# Designing a minibinder for the OBG-type G domain of *Deinococcus geothermalis* GTPase Obg

Target sequence: ADVGLVGYPNAGKSSLLAALSRANPAIADYPFTTLSPILGVVESADGEKRFTMADIPGIIEGASEGKGLGLEFLRHISRTRLLVYVLDVTRDPAEELRQLQTELRTYDPSLLENVALIALNKIELVDADLAAMVEDELAEFGLPVLPVSAKTGQGLPELRQALFDLLP

Starting binder and first template: DEEEEEEERLRILRLNVFLAAFLLKRKIRKVVRAAERGDDGGGKRRRRRRKAAAKAAVAKRAVERLVRLLRRMRRRRRRRR

Backbone model:
Amino acid sequence: ADVGLVGYPNAGKSSLLAALSRANPAIADYPFTTLSPILGVVESADGEKRFTMADIPGIIEGASEGKGLGLEFLRHISRTRLLVYVLDVTRDPAEELRQLQTELRTYDPSLLENVALIALNKIELVDADLAAMVEDELAEFGLPVLPVSAKTGQGLPELRQALFDLLP
Amino acid sequence: DEEEEEEERLRILRLNVFLAAFLLKRKIRKVVRAAERGDDGGGKRRRRRRKAAAKAAVAKRAVERLVRLLRRMRRRRRRRR
């Protein structure tokens, strides 16, 4: 996949992928692993460009549980050009981001260099002042923060465009 | 319907009061930590204390505003029933 979504369960990664994808995302069934990435194709507004995006549930869960990773899962992560942190604004995004950085560093420190931005999801549930406070807390990480809602579509055109701008 | 929309708005508003209180607690903790360092430093430490206090004040105003909104919505709902 060209872009990988990284985040804890319930951050809304699969909902975000479904909302961005042209068609229903497909579950990729990899032998020798219990981790099955969900893949989608994202098209530009004019339909002339596209990239693949994956919900990669196994990076964090697999490392935490000590389970082995299948060859196809490792192949997907090694081919990912950009990573996007997906955080739930109604939880503790700054603390969860610190934990995700630690997990990625433990797994493969070079992956930290591939993280392009933060998608701050579920903004339809929070007051604008509170969302701004969360964005301020996230500023310390030095990554662009894009507030989005997979449910309402808010922020998704901006996220889509930012990813197309960052991909070679 | 209108009743379902109002219940959802109340649920979301209660969530926001909880989140604002959570953020306020964290900002207060930063103010306490800044005070525990004492007056033994230069302007950078004093500026960090003022910045933390300002952020806590913003969070406190958000809590007060959201609680007031929640109370107003509950009063309006009771009057319509």

Every structure and binding outcome here is a computer prediction, not a measurement.

## Design 1: Leu23Glu and Arg65His

Q: What do Leu23Glu in binder helix 1 and Arg65His in helix 2 do?

A: They are expected to hurt badly, so the template stays. Leu23 rests against the target's Leu130 and Met133, while Arg65 forms salt bridges with its Asp127 and Asp129. The variant has no reliable placement, perhaps because glutamate suits a nonpolar patch poorly and histidine is mostly uncharged.

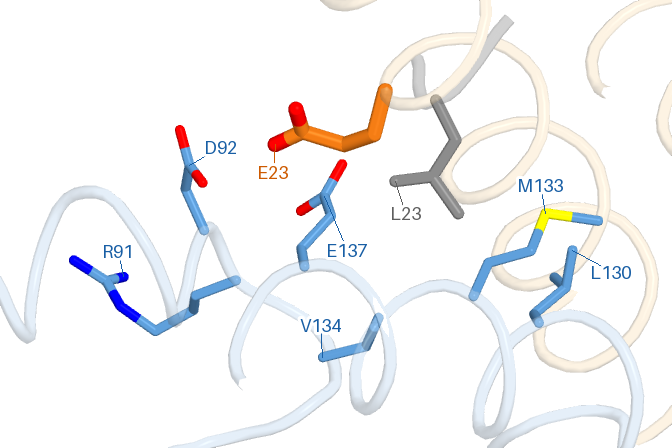
Leu23Glu overlaid on the template's pose near target Leu130 and Met133, with the old side chain gray, the new orange and target residues blue. The close-ups each come from a single predicted structure, whose polar contacts are dashed; the text counts only contacts that most of the models share.

## Design 2: Leu19Gln and Arg65Gln

Q: How do Leu19Gln in helix 1 and Arg65Gln fare?

A: The pair is expected to hurt greatly and is dropped. Leu19, which lies against the target's loop residue Thr90, turns polar, and position 65 loses the charge needed for salt bridges. Either could explain the uncertain binding mode.

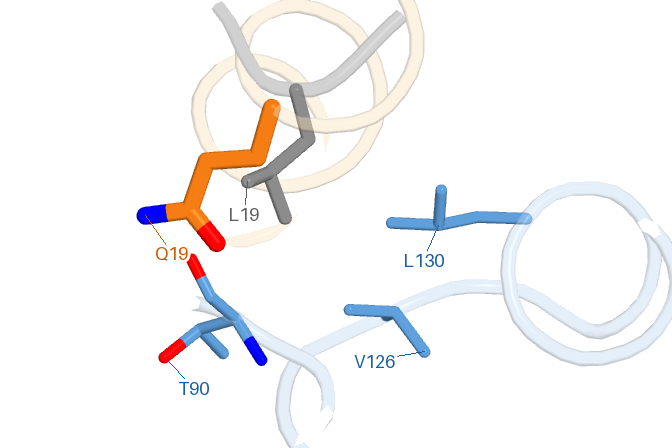
Leu19Gln with target Thr90, Val126 and Leu130.

## Design 3: Ala52Trp and Val58Ala

Q: What about Ala52Trp and Val58Ala, both in helix 2?

A: Together they are expected to help, and this becomes the template. Neither residue at 52 touches the target consistently, and both at 58 only graze its Met133. The contacts do not explain the gain.

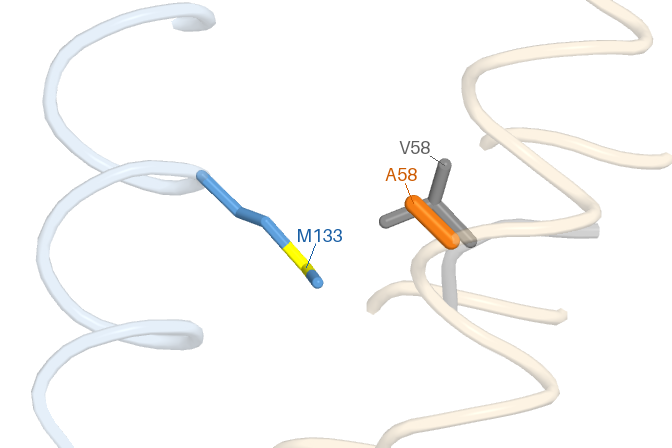
Val58Ala beside target Met133.

## Design 4: Glu5Arg and Ala62Leu

Q: What follows from Glu5Arg in helix 1 and Ala62Leu in helix 2?

A: These are expected to help, and both enter the template. Ala62 only brushes the target's Leu130 and Met133, whereas leucine settles against them and Asp129. Binder Ala20 loosens from Leu130, and Leu23 from Met133. Position 5 has no lasting contact either way, so better filling at 62 is a plausible cause, though the substitutions are not tested separately.

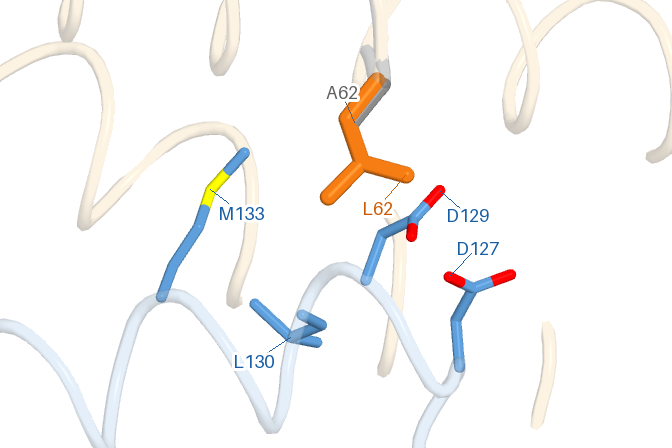
Ala62Leu with target Asp129, Leu130 and Met133.

## Design 5: Ala20Phe and Lys27His

Q: How does helix 1 take Ala20Phe and Lys27His?

A: They are expected to hurt severely and are discarded. Ala20 skims the target's Leu130, and Lys27 forms a salt bridge with its Glu137. The variant cannot be placed with confidence. Phenylalanine may crowd the interface, while histidine probably gives up the bridge.

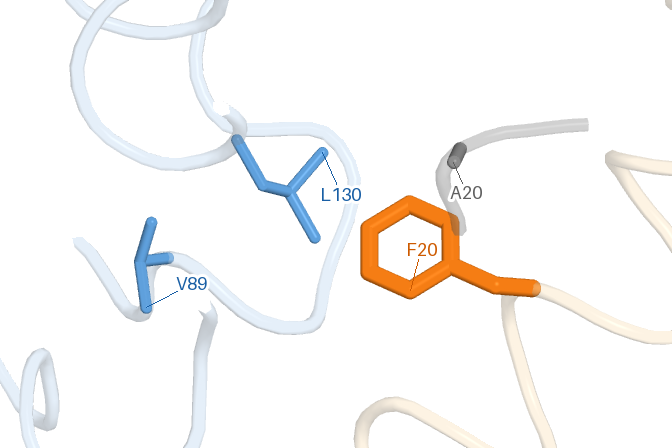
Ala20Phe overlaid on the template's pose near target Val89 and Leu130.

## Design 6: Leu23Phe and Leu62Ala

Q: What happens with Leu23Phe and Leu62Ala?

A: This combination is expected to hurt a great deal, leaving the template unchanged. Phe23 trades the target's Leu130 for Val134 and Glu137, and Ala62 keeps only a faint touch on Met133. Binder Ala20 regains Leu130, but Leu19 loses it and Leu15 leaves Thr90. Poorer coverage of Leu130 may be the cost.

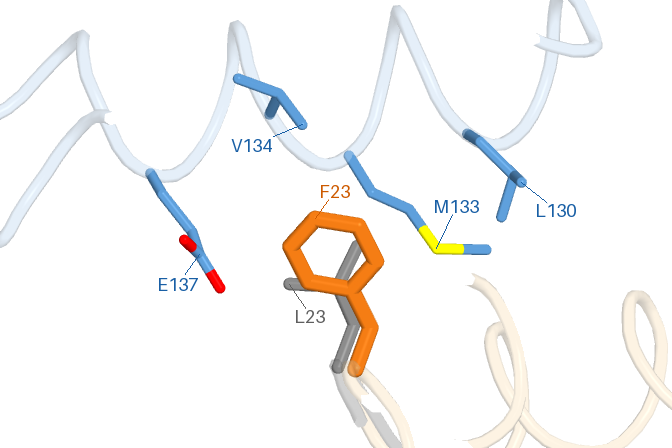
Leu23Phe with target Leu130, Val134 and Glu137.

## Design 7: Leu15Asn and Leu62Tyr

Q: Where do Leu15Asn in helix 1 and Leu62Tyr lead?

A: They are expected to hurt sharply and are not kept. Asn15 lacks leucine's contact with the target's Thr90. Tyr62 retains leucine's partners and hydrogen-bonds to target Asp127, but binder Asn16 and Arg65 lose their bonds to that residue. Leu23 slides from target Leu130 to Met133 and Glu137, and Lys27 gains a salt bridge to Asp136. The new contacts apparently cannot replace the old.

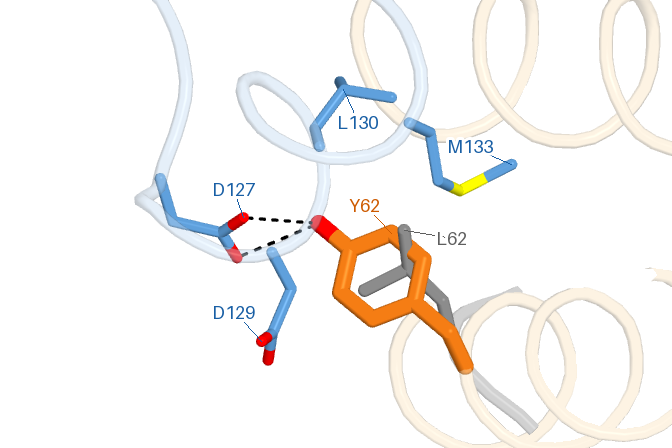
Leu62Tyr with target Asp127, Asp129, Leu130 and Met133.

## Design 8: Asn16Arg and Leu62Trp

Q: What is the effect of Asn16Arg in helix 1 with Leu62Trp?

A: Expect these to hurt heavily; the template stands. Asn16 hydrogen-bonds to the target backbone at Leu125 and Asp127 and nestles against Val126 and Leu130. Arginine is probably too long for that arrangement, and tryptophan may overfill Leu62's space. No dependable complex emerges.

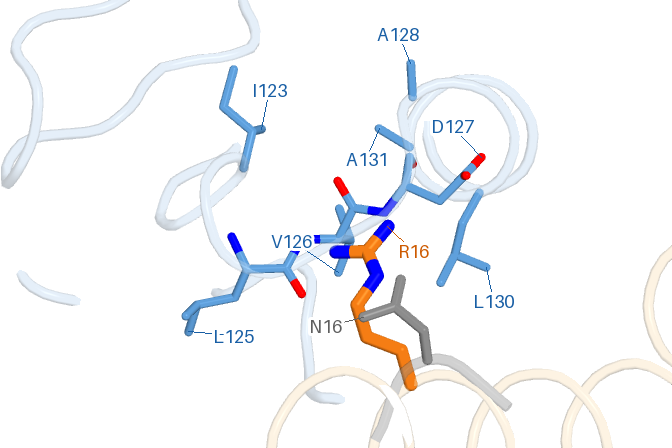
Asn16Arg overlaid on the template's pose near target Leu125, Val126, Asp127 and Leu130.

## Design 9: Ile12Val and Leu19Phe

Q: What comes of Ile12Val and Leu19Phe in helix 1?

A: Both are set aside, since the pair is expected to hurt badly. Ile12 leans on the target's Leu125, and the template's Leu19 spans Thr90 and Leu130. Valine may fall short and phenylalanine may be too broad, but the modelled placement is too doubtful to tell.

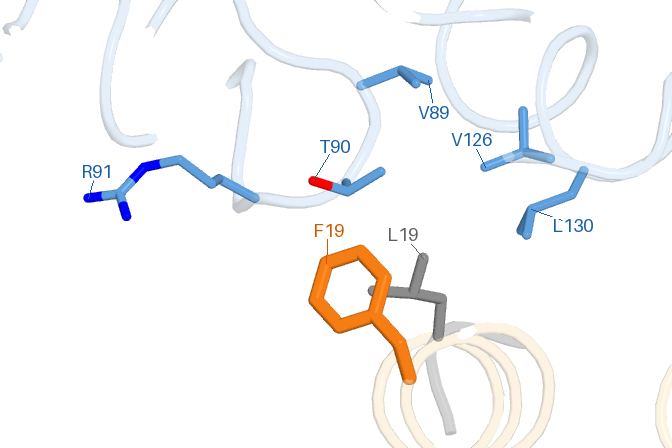
Leu19Phe overlaid on the template's pose near target Thr90, Val126 and Leu130.

## Design 10: Leu23Ala and Arg26Met

Q: How do Leu23Ala and Arg26Met in helix 1 perform?

A: They are expected to hurt greatly, so the template holds. Alanine lacks Leu23's reach toward the target's Leu130, and neutral methionine cannot reproduce Arg26's salt bridges with target Asp92 and Glu137. Either loss might leave the binder without a clear position.

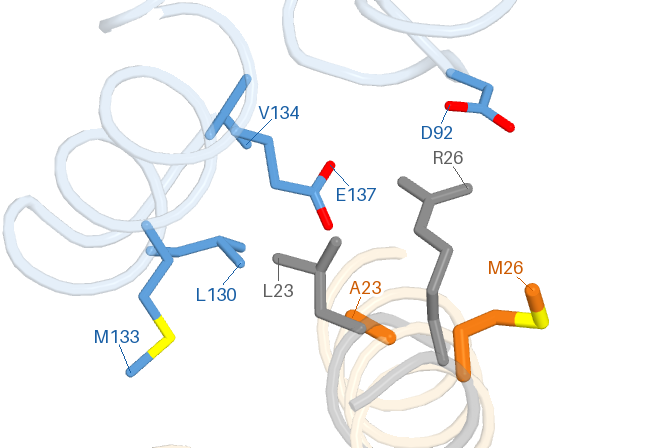
Leu23Ala and Arg26Met overlaid on the template's pose near target Asp92, Leu130 and Glu137.

## Design 11: Leu15Ile and Leu19Phe

Q: What if Leu15Ile accompanies Leu19Phe?

A: This pairing is expected to hurt severely and is passed over. Phe19 keeps the target's Thr90 and Leu130 and adds Asp92 and Val134. However, position 15 loses Thr90 and binder Leu23 loses Leu130, suggesting that the ring gains contacts at its neighbours' expense. Isoleucine's different branching may also matter.

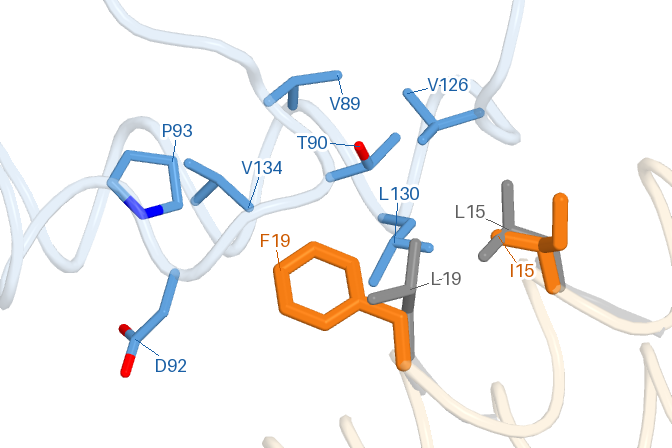
Leu15Ile and Leu19Phe with target Thr90, Asp92, Leu130 and Val134.

## Design 12: Leu19Val and Ala58Leu

Q: What results from Leu19Val and Ala58Leu?

A: The substitutions are expected to hurt markedly and are not adopted. Valine may be too short to span the target's Thr90 and Leu130, while leucine adds bulk where Ala58 grazes Met133. An unresolved binding mode leaves the cause open.

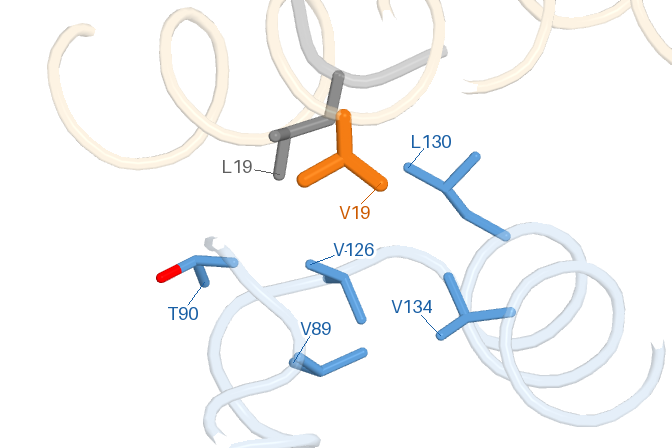
Leu19Val with target Thr90, Val126 and Leu130.

## Design 13: Leu19Ile and Leu62Phe

Q: How do Leu19Ile and Leu62Phe compare with the template?

A: They are expected to hurt a great deal, and both leucines stay. Those leucines each touch the target's Leu130. Their replacements are also hydrophobic, yet no convincing complex is predicted, which suggests that shape matters at one or both positions.

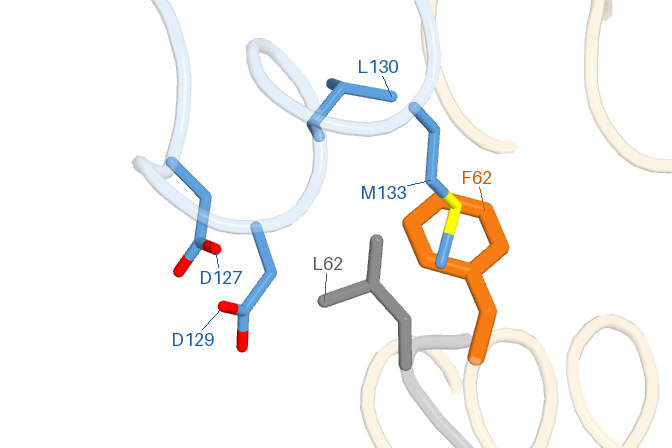
Leu62Phe overlaid on the template's pose near target Asp129, Leu130 and Met133.

## Design 14: Leu19Tyr and Arg26Lys

Q: What do Leu19Tyr and Arg26Lys bring?

A: The template remains, as these are expected to hurt heavily. Tyrosine may not fit between the target's Thr90 and Leu130. Lysine keeps the charge but may not link target Asp92 and Glu137 as arginine's broader tip does. The variant's placement is unreliable.

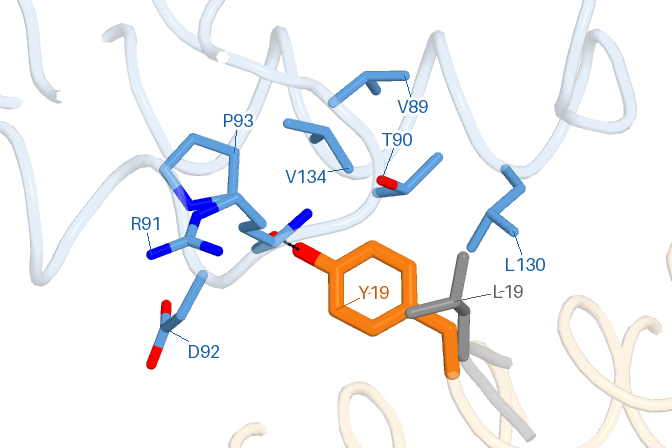
Leu19Tyr with target Thr90, Asp92 and Leu130.

## Design 15: Lys25Arg and Lys27Ala

Q: What changes with Lys25Arg and Lys27Ala in helix 1?

A: They are expected to make little difference, and the template is retained. Position 25 has no regular target partner before or after. Ala27 gives up the salt bridge to target Glu137, while binder Leu23 regains Met133. That bridge seems dispensable, which makes Phe20 the likelier problem in design 5.

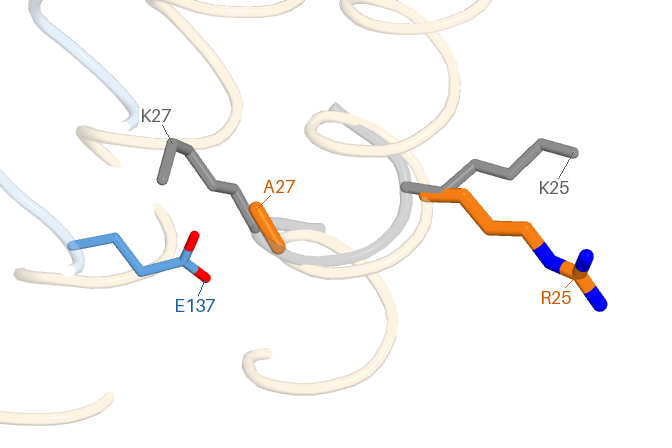
Lys25Arg and Lys27Ala with target Glu137.

## The best design overall

Design 4, carrying Glu5Arg, Ala52Trp, Val58Ala and Ala62Leu, is expected to bind better than the start and has a confidently predicted interface.

Its sequence: DEEEREEERLRILRLNVFLAAFLLKRKIRKVVRAAERGDDGGGKRRRRRRKWAAKAAAAKRLVERLVRLLRRMRRRRRRRR

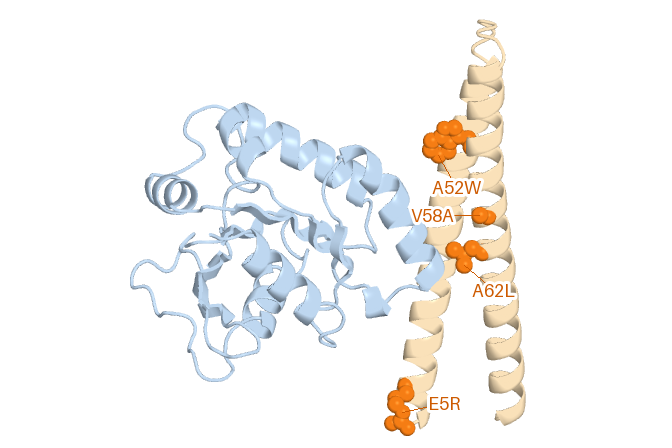
The whole complex, with the target pale blue, the binder pale orange and side chains that differ from the start as orange spheres.

## What this target wants

The predictions favor leucine-sized hydrophobic side chains at binder positions 19, 23 and 62, around the target's helical Leu130 and Met133. Ile12 and Leu15 extend that packing to target Leu125 and Thr90, and compact, polar Asn16 bonds to the target backbone.

Around this patch, they favor positive charge: binder Arg26 facing target Asp92 and Glu137, and Arg65 facing Asp127 and Asp129. Lys27 appears optional. Binder Phe22, Lys55, Ala59 and Leu66 also make contact but are untested.

Because every substitution comes in a pair, individual roles remain inferences. Still, the predictions argue against aromatic rings at 19, 20, 23 and 62, against shrinking the central leucines or making them polar, and against replacing the interface arginines.